# Design review: a helical minibinder for a YbjN domain protein

The starting design is a 70-residue helical minibinder, and its target is a YbjN domain-containing protein from Eubacteriales. At the outset, the prediction cannot place the binder on the target with any certainty. Nothing here comes from experiment: all structures and binding effects are computed.

Target sequence: MDKDSLMYGMDVLDEINGALEPIGLTVRKLDAEETQGLPVGLIVPTGENPSFSVTCHVLPTHKDQVSTTFVQLFLPLTEPCPEKLEEMERFAKECNSRFLLGTLFVHQDCLSMKYVTALEPTIALEGAHFQAAVFAFLQQAEEIGKKAQALCRGEITLEQALGESAQ

Starting binder: PRRSEEELEDIARSIVRRARISGPEGKDASYYLEIALRILEKNASKYDEEELEILKKLIDDILNAEEAAR

This is the structural model for those sequences.
């Protein structure tokens, strides 16, 4: 990633931090060396011992004279569950047909959730819009995460997880 | 102005970066100035009139200084 794109991506992370501060969240920017030169931050509850950490990756793009900036949120919902991969993939498939926002998928043996949105780089981030998206993402992650964790740990069956995840 | 000079300088540098990523590489300062001023105009409701004038001057200064340093 070139230097201008990286610095701009860091500016976007600062804007996201400002947008999330009123709802008790902080963006902790990671050093470029830790991220192999990518603009990445962690969205965490404000305070010392965060109960969760959402990875926020800013991806500036330029194609055919059109500039678009993607922002990706990523959150693993479970610990690694190699013995439950088939069940987690089926759970994700059924939940994804129901979601209004975000996508479940298996990544590194964890059931995980991501959400991607696009920003126009010549307009400042719309704070209230982004707050609503992050809030919806976290609420869905909490609701689905409880069932995903129980499934991963063998505390419920896939059928129980899908029956309880219906609205 | 509501913001300090340091805050306005940070904002101006951010606008310049947005202008540079929004256009082709290798253009002169006047090219990116036009883009940056358009960006400032799109976001003008965030600033009072005095701040807008300061930002315009800062953006121009930053772009000219960066070109001279090439």

Each round applies one or two mutations to the binder, always building on the best design so far.

## 1. R20E and K42P

R20E reverses a charge in the binder's first helix, and K42P puts a proline in its second. Neither old residue has contacts that can be assigned.

With both applied, predicted binding to the target is reduced, and the starting design stays. The variant also lacks a reliable placement, so contacts offer no explanation. Proline tends to disrupt helices, but its effect cannot be separated from the charge reversal.

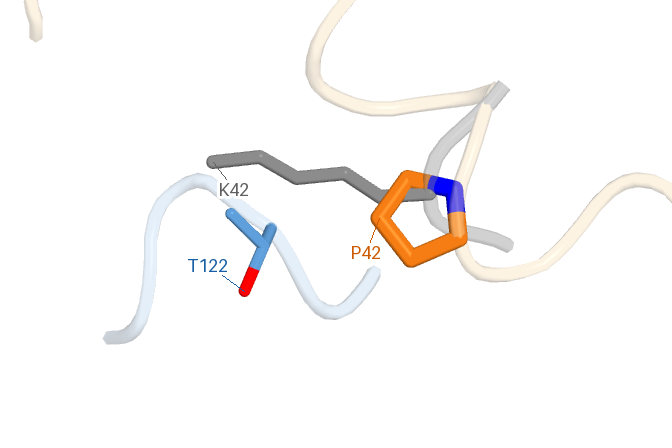
K42P near target T122, with the old binder laid onto the new pose; in the close-ups, the old side chain is gray, the new one orange and target residues blue. Only one of the repeated predictions is pictured each time, with dashes for its possible hydrogen bonds; some don't hold up in repeat predictions, and the text doesn't count them.

## 2. I21V and E25K

Back on the unplaced starting design, I21V shortens a hydrophobic side chain in the first helix, and E25K reverses a charge in the following loop.

In silico, the pair should raise affinity, and both mutations are carried forward. The binder now has a defined position. V21 rests against target S5 and Y8, with a backbone hydrogen bond to target S67, while K25 forms a salt bridge with target D2. Lysine plausibly suits this acidic end of the target, where glutamate would be repelled, though valine's fit may matter as much.

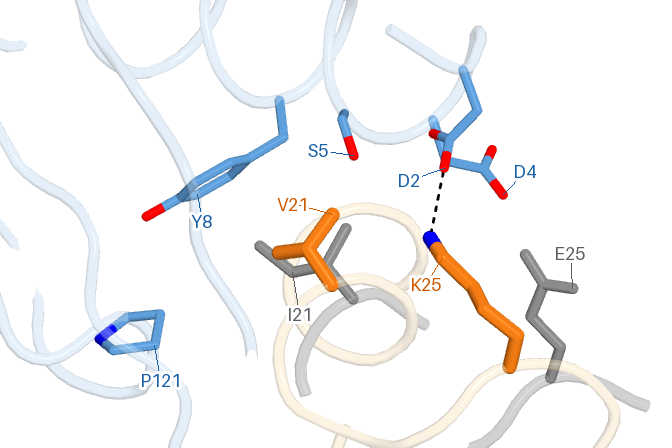
I21V and E25K, with target D2, D4, S5, Y8 and P121.

## 3. S14K

Binder S14, in the first helix, hydrogen-bonds to target D11. This round replaces it with lysine.

Once S14K is made, the modelled interaction is strengthened, and the mutation is kept. K14 lies against D11 without the hydrogen bond or a defined salt bridge. A longer side chain and a positive charge near an acidic helix probably outweigh the lost bond.

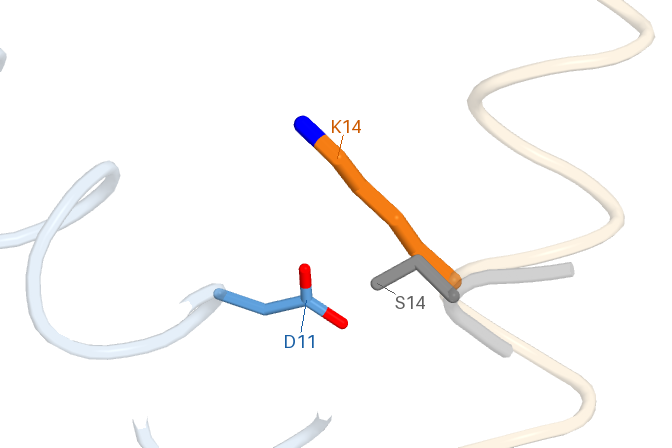
S14K beside target D11.

## 4. I39V and K42R

Both positions are in the binder's second helix. I39 leans on target T122, and K42 hydrogen-bonds to the same loop residue.

The double mutant is predicted to be a stronger binder and becomes the best design so far. V39 still meets T122, while R42 keeps the hydrogen bond and also reaches target I123. Binder N43 gains hydrogen bonds to the backbone of target T122 and A124. The helix seems to sit more snugly along the loop, although this round cannot divide the credit between the mutations.

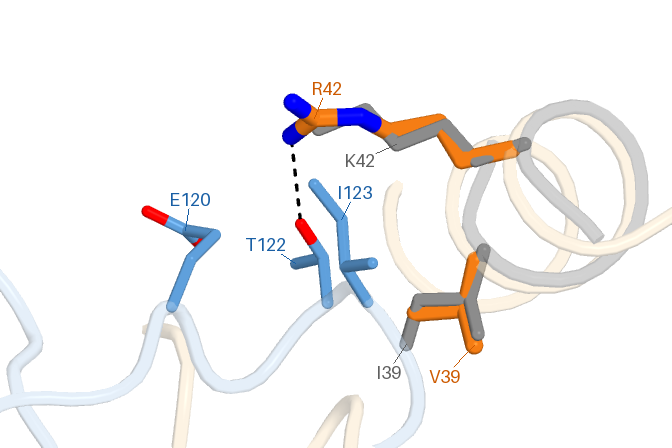
K42R and I39V, with target E120, T122 and I123.

## 5. R20Y

Binder R20, in the first helix, lies against target D4 without forming a salt bridge. Here it becomes tyrosine.

With R20Y applied, predicted binding is enhanced, so the tyrosine stays. Y20 touches the same D4, and the contacts alone do not explain the gain. A fairly rigid ring may cover this spot better than a flexible arginine, even at the cost of a positive charge.

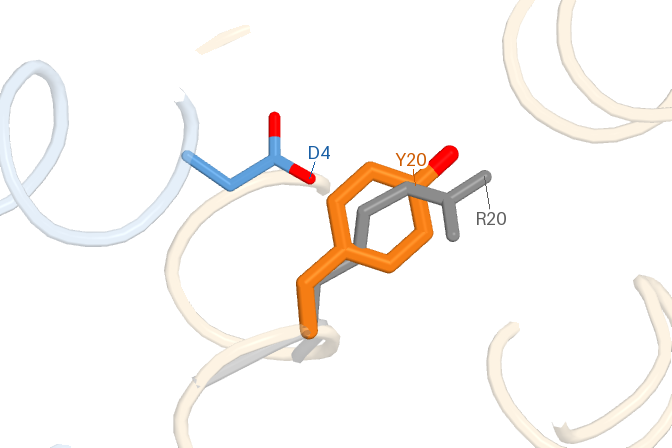
R20Y next to target D4.

## 6. S22A

Binder S22, at the end of the first helix, has a backbone hydrogen bond with target S67. Alanine removes its side-chain hydroxyl.

In silico, S22A should leave affinity about the same, and it is not adopted. A22 only grazes target H62, S67, P121 and T122, while binder V21 trades its contact with target S5 for one with P121. The hydroxyl appears dispensable.

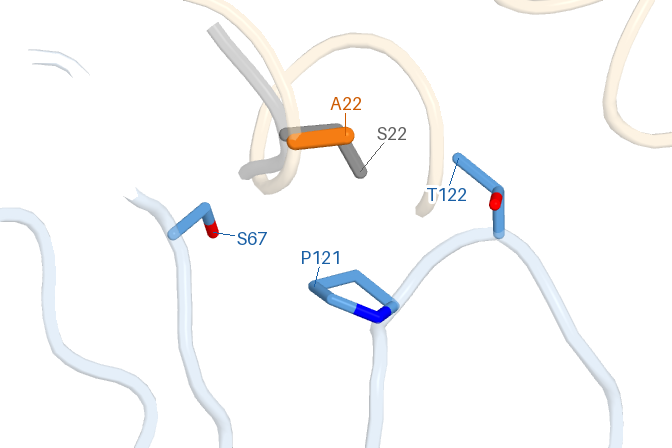
S22A among target S67, P121 and T122.

## 7. R18Y and K25P

Binder R18, in the first helix, rests on target Y8, forms a salt bridge with E15 and hydrogen-bonds to the backbone of P121 and I123. Binder K25 pairs with target D2 from the loop. They become tyrosine and proline, respectively.

Once both mutations are made, the computed interaction is severely undermined, and they are dropped. The binder no longer finds a dependable position. Tyrosine cannot reproduce arginine's charge and multiple hydrogen-bond donors, and proline cannot pair with D2. Either loss could be responsible.

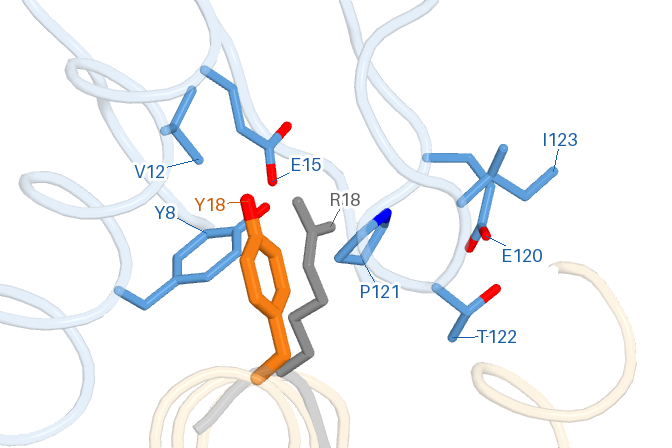
R18Y, with the variant laid onto the earlier design's pose, among target Y8, V12, E15 and E120 to I123.

## 8. K14T and S22Y

In the binder's first helix, K14 contacts target D11, and S22 has its backbone bond with target S67. This round makes the first residue smaller and the second much larger.

The variant is predicted to be a far weaker binder and is set aside. Its placement is too uncertain to read contacts from. Threonine gives up the charge near D11, and tyrosine may crowd a site that accepts serine or alanine, but the two effects are not separated.

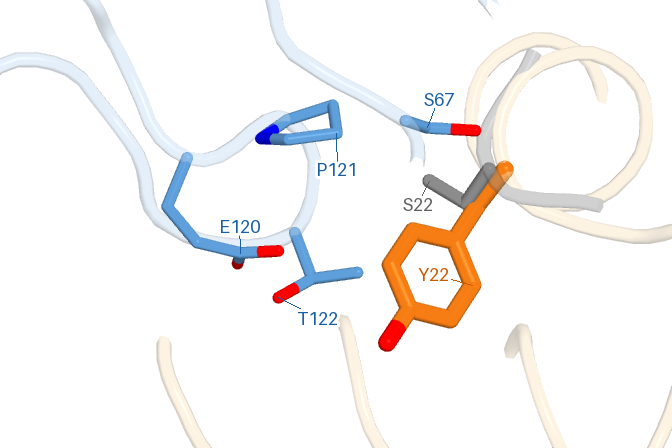
S22Y, with target S67, E120, P121 and T122.

## 9. R18N and Y20E

Binder R18 links target Y8 and E15 to the backbone of the target loop, while binder Y20 covers target D4. They become asparagine and glutamate, respectively.

With these applied, predicted binding falls sharply, and neither is kept. No trustworthy pose emerges. Asparagine is neutral and probably too short to span arginine's partners, while glutamate brings a negative charge up to D4. Both are plausible causes.

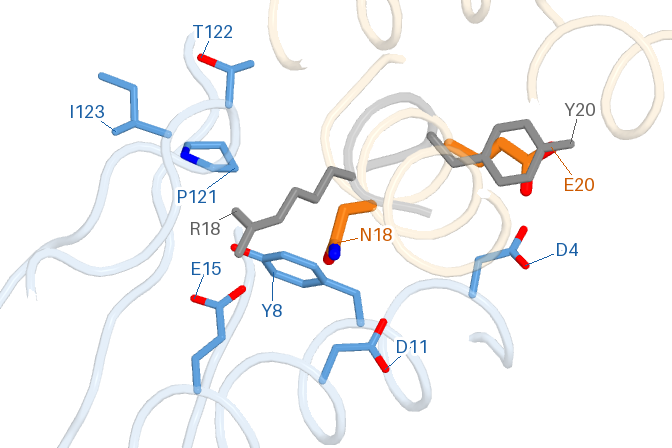
R18N and Y20E, with the variant laid onto the earlier design's pose, near target D4, Y8, D11, E15 and P121 to I123.

## 10. R17Y and Y20R

Binder R17, in the first helix, lies against target M7 and forms a salt bridge with D11. It becomes tyrosine, while binder Y20, beside target D4, reverts to arginine.

In silico, this exchange should greatly lower affinity, so it is discarded. Y17 contacts target M7 and Y8 but loses the salt bridge, and R20 still touches D4. The reversion undoes the predicted gain of round 5, and the missing charge pair probably adds to the cost.

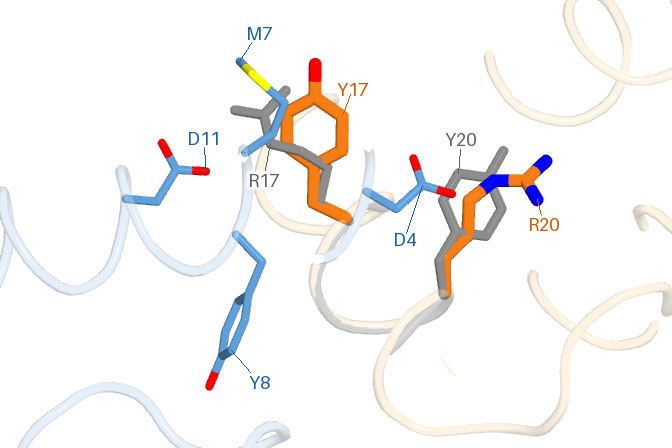
R17Y and Y20R, with target D4, M7, Y8 and D11.

## 11. R42Y and K46I

In the binder's second helix, R42 hydrogen-bonds to target T122, touches I123 and, in this model, forms a salt bridge with E120. Binder K46 only brushes target A124. Both are replaced by uncharged residues.

Once R42Y and K46I are made, the modelled interaction is much weaker, and the best design so far stands. Y42 merely rests against T122, and I46 has no lasting contact. Losing arginine's polar bonds seems the likelier cause, though position 46 may contribute.

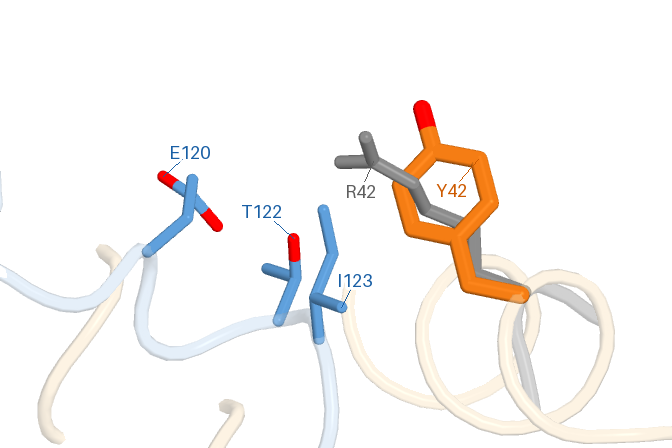
R42Y facing target E120, T122 and I123.

## 12. R17M

Methionine replaces binder R17, which contacts target M7 and pairs with D11. The side chain stays long and flexible but loses its charge.

As a variant of the best design so far, R17M is predicted to bind far more weakly and is not retained. The binder's position becomes uncertain. With round 10, this single mutation suggests that hydrophobic contact at position 17 cannot replace the salt bridge to D11.

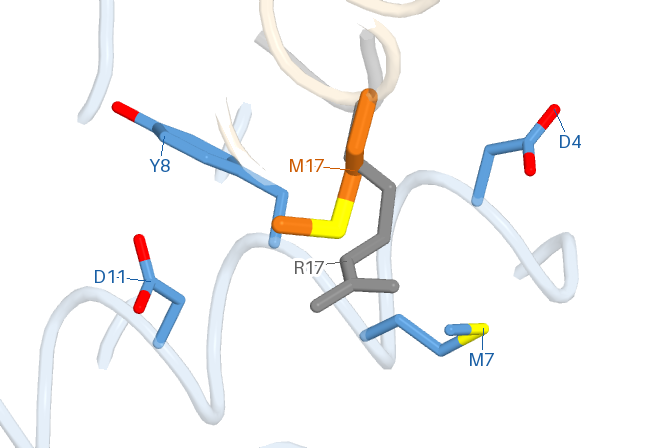
R17M, with target D4, M7, Y8 and D11.

## 13. R42K

Binder R42, which engages target E120, T122 and I123, returns to lysine. The positive charge is preserved.

With R42K applied, predicted binding is reduced, so arginine remains. K42 keeps only the hydrogen bond to T122, and binder N43 loses its bond to the backbone of target A124. Charge alone appears insufficient: arginine's longer reach and broad guanidinium group probably help seat the helix. This also supports a role for K42R in round 4.

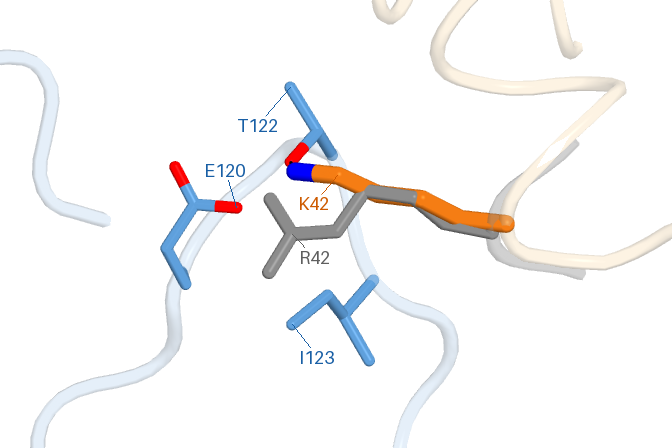
R42K beside target E120, T122 and I123.

## 14. L33Y and K46R

Both mutations fall in the binder's second helix. L33 has no persistent contact with the target, and K46 just skims target A124.

In silico, the pair should raise affinity, and both are carried forward. Y33 still makes no regular contact, and R46 touches A124 as lightly as lysine did. The contacts do not account for the gain, and neither mutation can be credited alone.

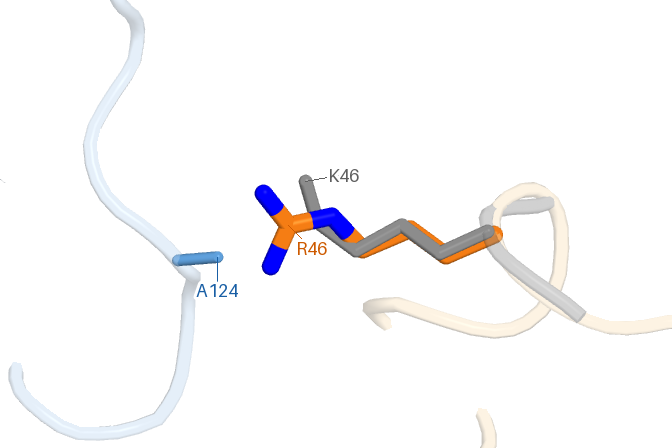
K46R near target A124.

## 15. S22F

Binder S22, with its backbone hydrogen bond to target S67, is replaced by phenylalanine.

Once S22F is made, the predicted interaction is heavily undermined, and serine stays. F22 presses against target Y8, S67 and P121, but the hydrogen bond disappears. Binder R18 loses its bond to the target I123 backbone, Y20 leaves target D4, and V21 shifts from target Y8 toward D4. The ring apparently wedges the helix out of position, which fits the result with tyrosine in round 8.

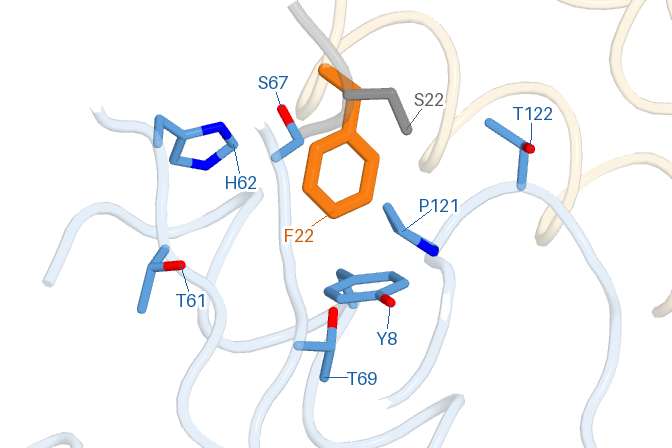
S22F among target Y8, T61, H62, S67, T69, P121 and T122.

## 16. R13Y and S22A

Binder R13, in the first helix, has no consistent target contact and becomes tyrosine. S22, bonded to target S67, again becomes alanine.

The variant is expected to be about equally effective as a binder, and the best design so far is unchanged. Y13 also stays off the target. A22 keeps the backbone bond to S67 and touches target P121. Binder R46 gains a hydrogen bond to the target L125 backbone, while V21 loses target S5. As in round 6, a small residue at position 22 seems sufficient.

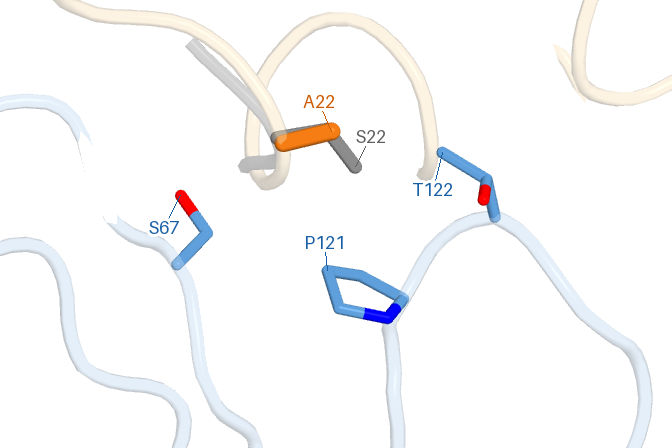
S22A, with target S67, P121 and T122.

## 17. R3Y and P24A

Binder R3, in the N-terminal loop, makes no sustained target contact. P24, in the loop after the first helix, lightly touches target H62.

With R3Y and P24A applied, predicted binding is reduced, and both are dropped. Y3 remains off the target and A24 still grazes H62, so the contacts leave the loss unexplained. Proline may stiffen the loop that presents binder K25, but R3Y also removes a positive charge.

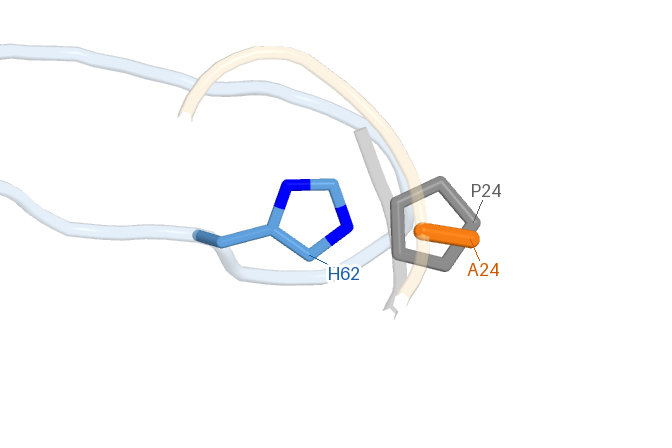
P24A next to target H62.

## The resulting design

The overall best comes from round 14 and carries S14K, R20Y, I21V, E25K, L33Y, I39V, K42R and K46R. It is predicted to bind far better than the starting design, with a confidently modelled interface.

Final binder: PRRSEEELEDIARKIVRRAYVSGPKGKDASYYYEIALRVLERNASRYDEEELEILKKLIDDILNAEEAAR

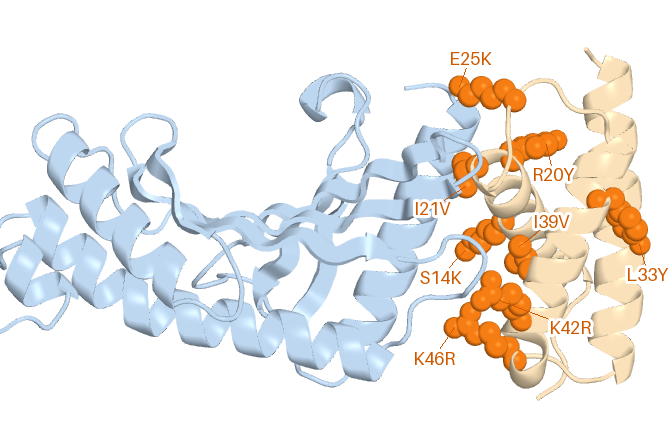
The final complex, with the target pale blue, the binder pale orange and side chains that differ from the start shown as orange spheres.

## What this target wants

The predictions favor positive residues facing the target's acidic N-terminal region. Binder R17 pairs with target D11 and rests against M7 and Y8, and it has the clearest support from a single mutation. Binder R18 ties target Y8 and E15 to the backbone of P121 and I123, although it is only ever replaced alongside another residue. Binder K14 beside target D11 and K25 paired with target D2 complete the charged face.

Near these charges, the models favor close fit. Tyrosine is preferred to arginine at binder position 20, over target D4, and V21 sits against target S5 and Y8. Binder position 22 should stay small, either serine or alanine, leaving room for the backbone bonds with target S67.

Along the target loop from E120 to A124, the predictions favor arginine over lysine at binder position 42, flanked by V39 against T122 and N43 bonding to the loop's backbone. R42's salt bridge with E120 appears in only some models and is absent from the final one. Binder Y33 and R46 are supported only as a pair.

The models argue against aromatic bulk at binder position 22 and against uncharged replacements for R17, R18 or R42. Glutamate at 20, proline at 25 or 42, and removal of P24 also call for caution, though each appears only in a double mutant.